# Fitting a minibinder to a charged protein surface

How does a small helical protein grip a surface studded with charges? The site on bacterial ribosome hibernation promoting factor is a set of beta strands bordered by a helix, with arginines, glutamates and histidines scattered among small polar and hydrophobic side chains. Covering such a surface displaces water from its polar groups, a cost the binder has to repay.

The target sequence is: MKVNVRGVHLELTDAIKQHVQTHLIRPIERFFDDEAAELEIHLRDRNGPKGGADMECSVTVRLPHAATIHVTEVDDDLYKAIDLARDRLETASKRALERSQDRRRDEVPVGDLPPVR

The starting minibinder, 78 residues long, is: SLEIFEGMSYSEIYFYLWDQGMSMKEILEIIKKVFIRQVGGEYEAELDRIMEEGQKEHDLTDVFNFMEEARAKKAAAQ

Modelled complex:
């Protein structure tokens, strides 16, 4: 899995990088085991130095031959925004795979699943 | 200029603008213009609905998948 992490108006300290690795990257790598996936993680302080700690974690997963998955979470605690983004990403990934399977099934008849009249 | 986005996926355009400090709403307005330029306006109403839901849910998965699928269908038809 190729992984890119970027901070915007936010210093990527060693503590932040470690949290991203442990709490977002590793769980997602295990979720997409055996997939050649590309993971983009962008972190920012939406208010910048003015205060009002609206921390945002936006994540995109690009899968080979599959849809792009994109989720975002906002929290006043950056570490929590990262954890919430992991949870939402797992949910969005499952939903996206299910929609891809259902669309394929509707276009190519499956012999043991007759259409409902 | 919308020409600077040629060759970019919609998720790449999103983060390019996001890194400039733009809000999700502002970015989606620009991406919609790029999409209409590339694919045409026949999907605009459905895209608006999907974008509204994606903003509400903080999940743009359906937005990007819809736009990329429509662009791929357009390219295959040409």
């Amino acid at each position: 899995m190729k992984v890119n992490v970027r901070g915007v108006h936010l210093e990527l300290t060693d503590a932040i990088k470690q949290h991203v690795q442990t709490h977002l990257i590793r769980p997602i790598e295990r979720f997409f085991d055996d997939e050649a996936a590309e993971l983009e993680i962008h972190l920012r302080d939406r208010n910048g130095p003015k205060g009002g700690a609206d921390m945002e974690c936006s994540v995109t997963v690009r899968l080979p031959h599959a849809a792009t998955i994109h989720v975002t979470e906002v929290d006043d605690d950056l570490y929590k925004a990262i954890d919430l983004a992991r949870d939402r990403l797992e949910t969005a990934s499952k939903r996206a795979l299910e929609r891809s399977q259902d669309r394929r099934r509707d276009e190519v008849p499956v012999g043991d699943l007759p259409p409902v009249r | 200029s919308l020409e600077i986005f040629e060759g970019m996926s919609y998720s790449e355009i999103y983060f390019y603008l996001w890194d400039q400090g733009m809000s999700m709403k502002e970015i989606l307005e620009i991406i919609k213009k790029v999409f209409i330029r590339q694919v045409g306006g026949e999907y605009e109403a459905e895209l608006d609905r999907i974008m509204e839901e994606g903003q509400k849910e903080h999940d743009l998965t359906d937005v990007f998948n819809f736009m990329e699928e429509a662009r791929a269908k357009k390219a295959a038809a040409q």

Each trial makes one swap, chosen by a script, in the baseline, meaning the best design so far. All structures and binding effects here come from computation, with none measured in an experiment.

## Helix 1 and the approach to helix 4

Q: Binder D19, in helix 1, forms a salt bridge with target R6, hydrogen bonds to H42 and rests against R6 and V8. What does D19->W do?

A: Predicted binding is weaker, and the model cannot place the binder with confidence. Tryptophan is bulky and has no negative charge to offer the arginine, which probably explains the loss. D19 stays.

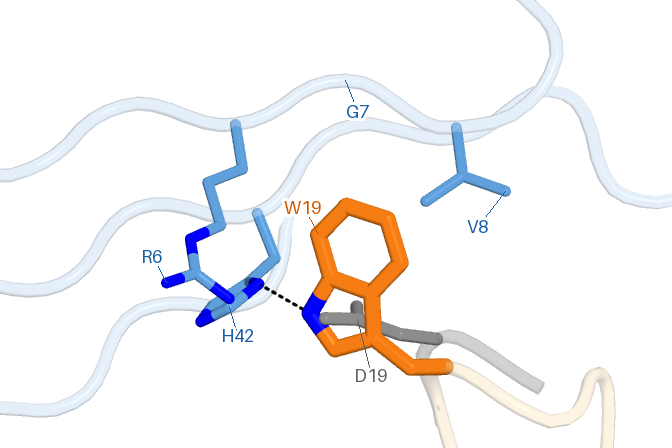
D19->W beside target R6, V8 and H42, with the old side chain gray, the new one orange and target residues blue. In every panel, a dashed line is a polar contact in that particular model; the description keeps to bonds found in a majority of the models.

Q: In the loop before helix 4, binder D59 lies against target V71 and pairs with the charge of R95. How does D59->E fare?

A: It ranks about the same, so the baseline stands. Glutamate keeps both interactions, suggesting that the loop can accommodate an acid one carbon longer.

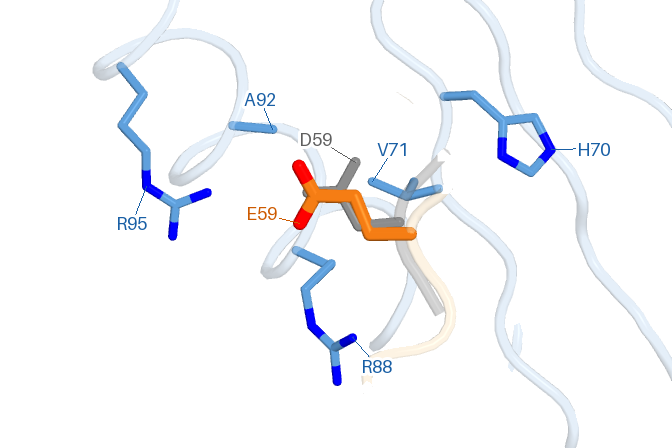
D59->E among target V71, R88, A92 and R95.

Q: Binder L60, at the start of helix 4, touches target H70, and their backbones share a hydrogen bond. What happens with L60->Q?

A: The swap is predicted to be tolerated, with no gain to carry forward. Glutamine preserves the backbone bond and the packing, so this contact does not seem to require a hydrophobic side chain.

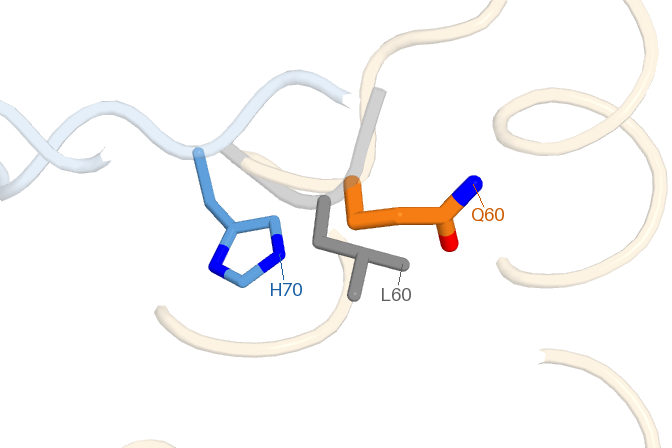
L60->Q next to target H70.

Q: From helix 1, binder F15 spreads its ring over target E40, H42, S58, T60 and H70. What comes of F15->N?

A: The design ranks far worse and has no reliable bound structure, so F15 stays. Although these target residues are polar, their rings and carbon atoms offer a packing surface. Asparagine is probably too short and too polar to cover it.

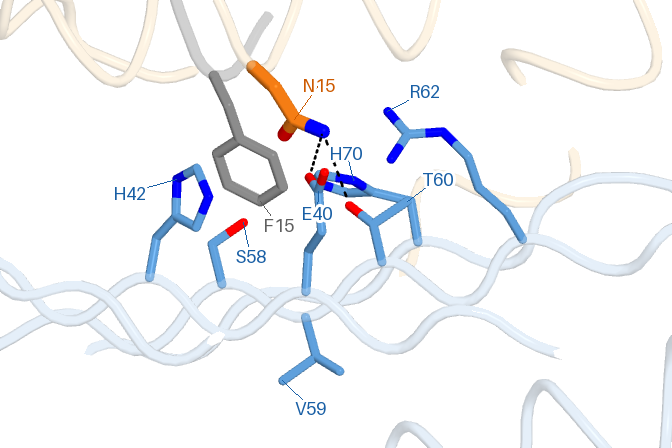
F15->N facing target E40, H42, S58, T60 and H70.

Q: Binder L60 meets target H70 through both packing and a backbone bond. Where does L60->H land?

A: Roughly level with the baseline, which is retained. Histidine keeps the backbone bond but gives up the packing, while other contacts come and go across the interface. That packing appears to be dispensable.

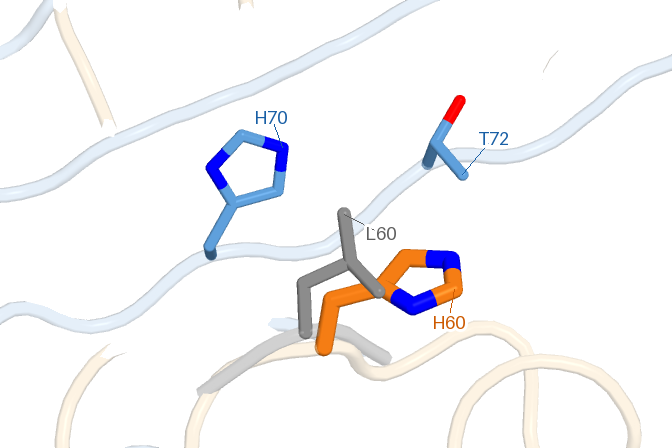
L60->H near target H70 and T72.

## Helix 1 against the strands

Q: Binder W18 lies across target H42, L43, R44, E56 and S58, and its backbone hydrogen bonds to R44. What is the effect of W18->F?

A: Predicted binding is far stronger, and this becomes the baseline. Phenylalanine retains those contacts except the one with target L43, and binder F15 now reaches target V59. The smaller ring may let the helix settle more comfortably, though such modest contact changes do not fully explain so large a gain.

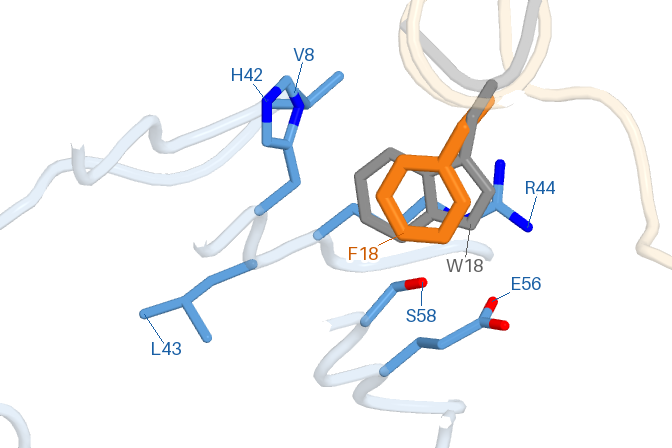
W18->F against target H42, L43, R44, E56 and S58.

Q: Beside the new F18, binder D19 still has its salt bridge to target R6, its hydrogen bond to H42 and its contact with V8. What about D19->M?

A: This is predicted to be severely damaging, and the binder's placement becomes uncertain. Flexible methionine fails as rigid tryptophan does, which points to the missing carboxylate more than to shape. The aspartate is kept.

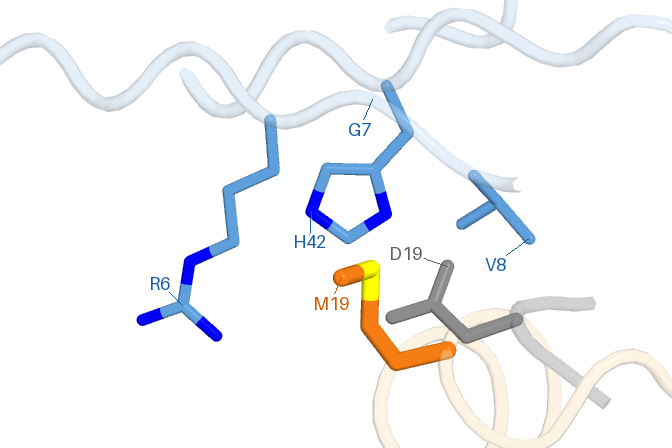
D19->M beside target R6, V8 and H42.

## The loop leading into helix 4

Q: Binder H58 makes a backbone-to-backbone hydrogen bond with target T72 and leans on T72 and R88. How does H58->E compare?

A: It ranks worse and is dropped. Glutamate still touches target T72, but the backbone bond and the R88 contact are gone. Repulsion from nearby target E73 could be disturbing the loop.

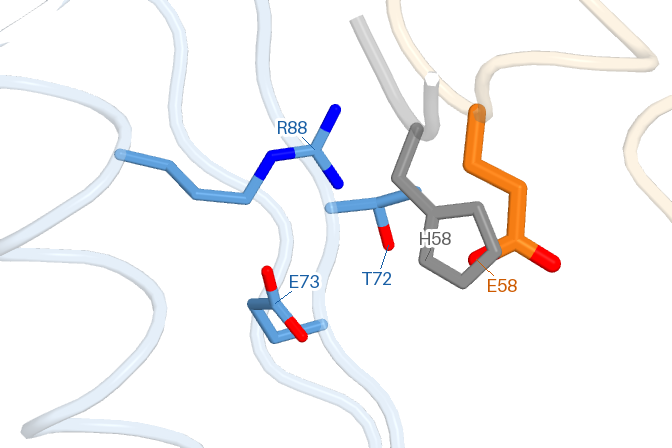
H58->E near target T72, E73 and R88.

Q: Starting from the same histidine, set against target T72 and R88, what does H58->R do?

A: The swap is predicted to be advantageous, and R58 joins F18 in the baseline. Arginine keeps the backbone bond and packing with target T72 and adds a salt bridge to E73. That pairing may outweigh the cost of sitting close to the positive charge of target R88.

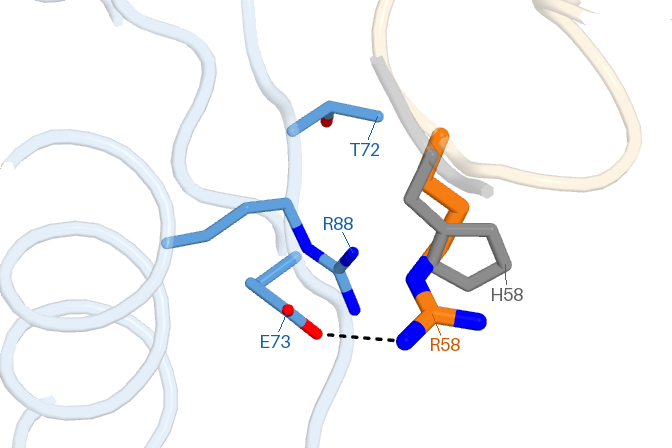
H58->R near target T72, E73 and R88.

Q: Just along the chain, binder L60 still rests on target H70 and bonds to its backbone. How does L60->R turn out?

A: Predicted binding is far weaker, so leucine remains. The backbone bond to target H70 survives without the packing, but binder R58 loses both its bond and its packing with target T72. Since glutamine and histidine are tolerated here, a likely cause is that a long, positive side chain displaces the neighboring loop.

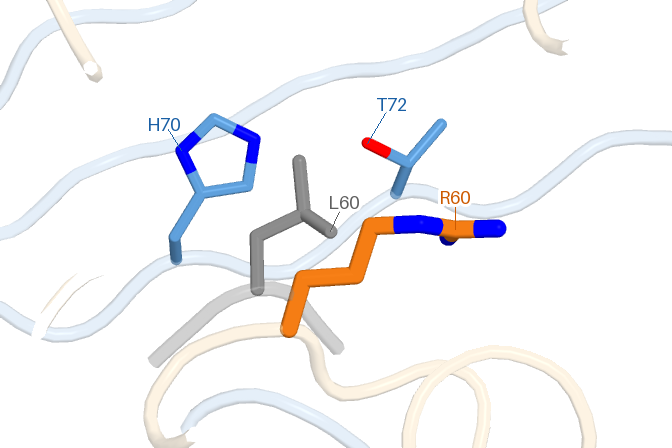
L60->R beside target H70 and T72.

## Around helices 1 and 4

Q: Binder F18 covers target H42, R44, E56 and S58, with a backbone hydrogen bond to R44. What follows from adding a hydroxyl with F18->Y?

A: The ranking hardly moves, and F18 stays. Tyrosine keeps these contacts and adds a hydrogen bond to target E56. The new bond may only repay the cost of taking both groups away from water, and a little packing is lost elsewhere.

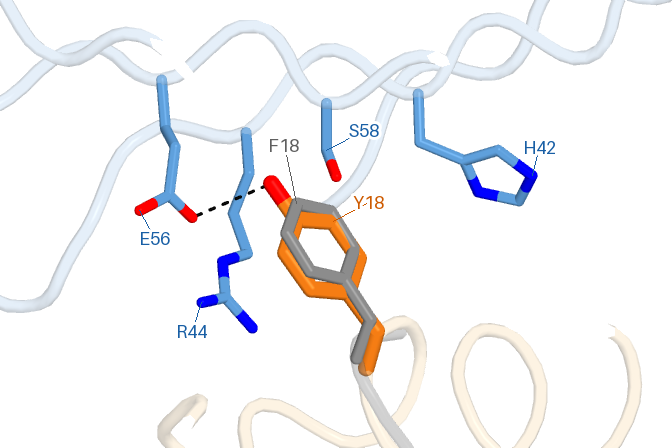
F18->Y against target H42, R44, E56 and S58.

Q: In helix 4, binder N65 touches target A67 and hydrogen bonds to the backbone of T68. What does N65->S change?

A: Predicted binding is essentially unchanged, as is the baseline. Serine loses the hydrogen bond and only grazes target A67, so the asparagine's contacts probably contribute little.

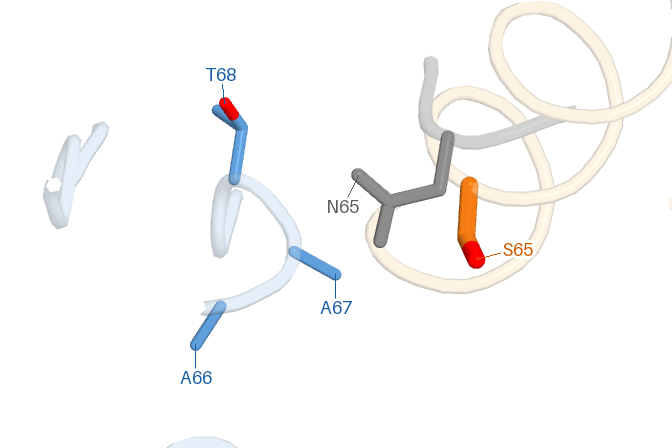
N65->S beside target A66, A67 and T68.

Q: Binder S9, in the loop before helix 1, just brushes target R62. How does S9->P fare?

A: It is predicted to be neutral and is not adopted. Proline makes no lasting contact with the target, consistent with a position on the fringe of the site.

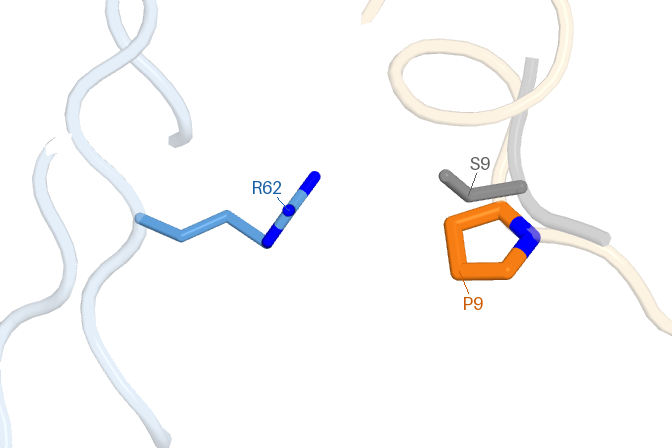
S9->P near target R62.

Q: The ring of binder F64, in helix 4, sits against target H70. What happens with F64->T?

A: The two designs rank about equally, and F64 is retained. Threonine makes only glancing contact with target T68 and H70, which suggests that the interface depends little on this ring.

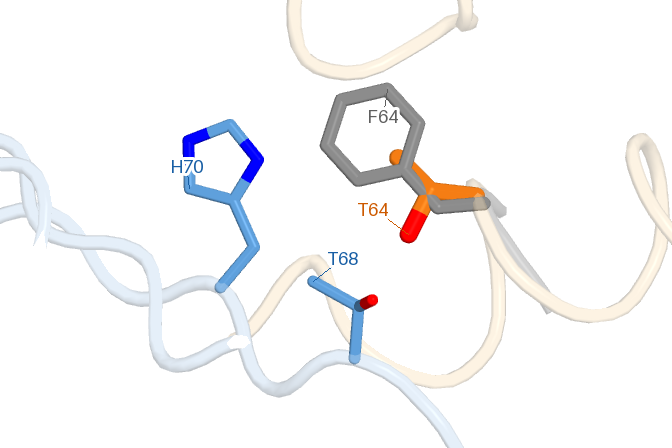
F64->T next to target T68 and H70.

Q: Binder F15 now spans target E40, H42, S58, V59, T60 and H70. What is the result of F15->M?

A: The design ranks better, and M15 enters the baseline alongside F18 and R58. Methionine contacts target H42, S58, V59 and H70 while letting go of E40 and T60. Unlike asparagine, it supplies a sizable nonpolar surface, and its flexibility may give a closer fit than a rigid ring.

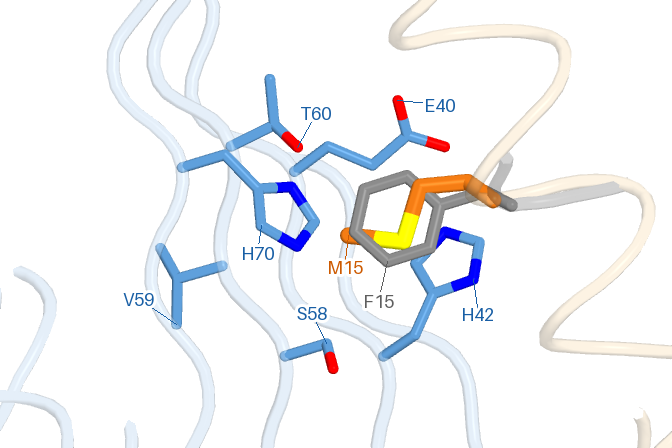
F15->M facing target H42, S58, V59, T60 and H70.

## Along the target's exposed strand edge

Q: In this baseline, binder R58 bonds backbone to backbone with target T72 and lies against T72 and R88, although the E73 salt bridge is no longer seen. How does R58->T compare?

A: Predicted binding is weaker, and arginine stays. Threonine keeps the target T72 contacts and adds hydrogen bonds to that residue's backbone and to R88, so the local contacts do not explain the decline.

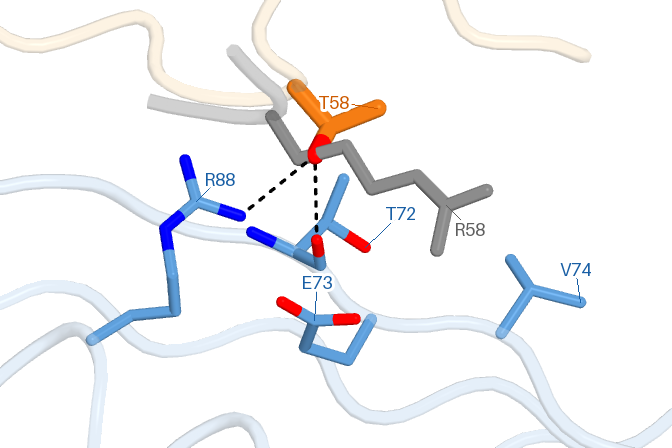
R58->T among target T72, E73, V74 and R88.

Q: With binder R58 again resting on target T72 and R88, what does reversing its charge through R58->D do?

A: It ranks worse and is set aside. Aspartate holds on to target T72 and makes a backbone hydrogen bond to R88. As with glutamate, an acid near target E73 may be unfavorable, though the threonine result suggests that arginine's reach or positive charge also matters.

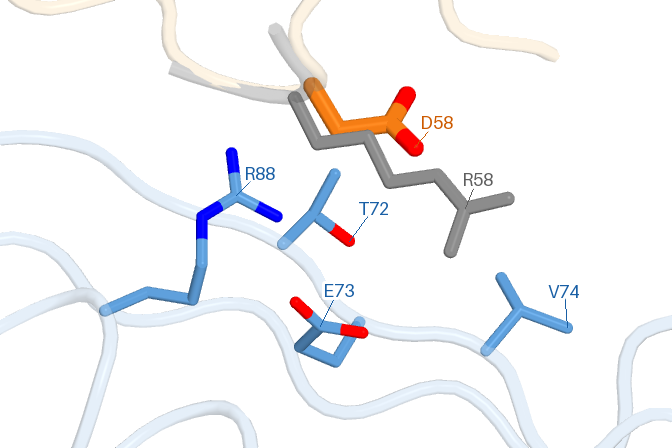
R58->D among target T72, E73, V74 and R88.

Q: Binder T61, in helix 4, nestles against target I69 and hydrogen bonds to the backbone of H70. Where does T61->N land?

A: It ranks far worse, so threonine is kept. Asparagine preserves both interactions and also packs against target H70, but binder R58 loses its backbone bond to target T72, and binder M15 loses touch with H70. Threonine's compact, branched shape may help align this stretch with the strand.

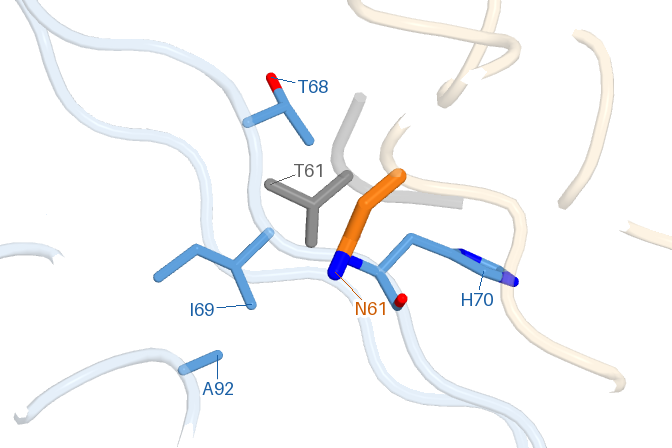
T61->N beside target T68, I69, H70 and A92.

## The interface as a whole

The best design carries F15->M/W18->F/H58->R. It ranks far better than the start, and its interface is predicted with confidence.

Its sequence is: SLEIFEGMSYSEIYMYLFDQGMSMKEILEIIKKVFIRQVGGEYEAELDRIMEEGQKERDLTDVFNFMEEARAKKAAAQ

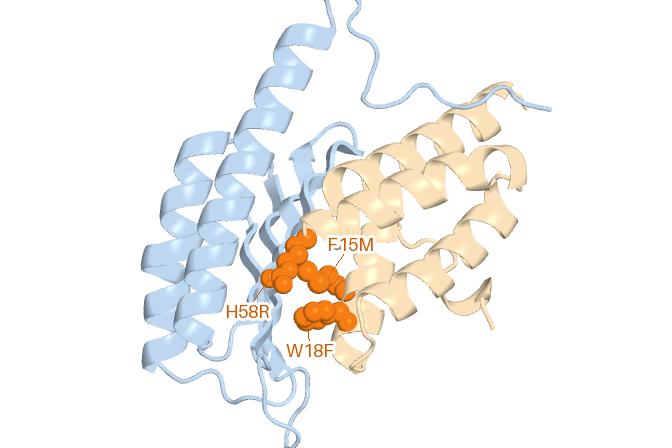
The whole final complex, with the target pale blue, the binder pale orange and the side chains from F15->M/W18->F/H58->R as orange spheres.

The predictions favor a binder with two anchors. The first is helix 1, lying over the strands around target H42. Binder position 15 wants a substantial nonpolar side chain, with methionine ahead of phenylalanine and asparagine far behind. Position 18 prefers the single ring of phenylalanine or tyrosine to tryptophan. Position 19 does best with aspartate facing target R6 and H42, and both hydrophobic replacements are predicted to be damaging.

The second anchor is binder positions 58 to 61, which hydrogen bond to the target backbone at H70 and T72. Here the predictions favor arginine at binder position 58, either acid at 59, leucine, glutamine or histidine at 60, and threonine at 61. Binder positions 9, 64 and 65 look more forgiving, though each is tested with only one swap. The choices to avoid along this strand are an acid or threonine at 58 and, above all, arginine at 60 or asparagine at 61, both of which break the loop's modelled backbone bond to target T72.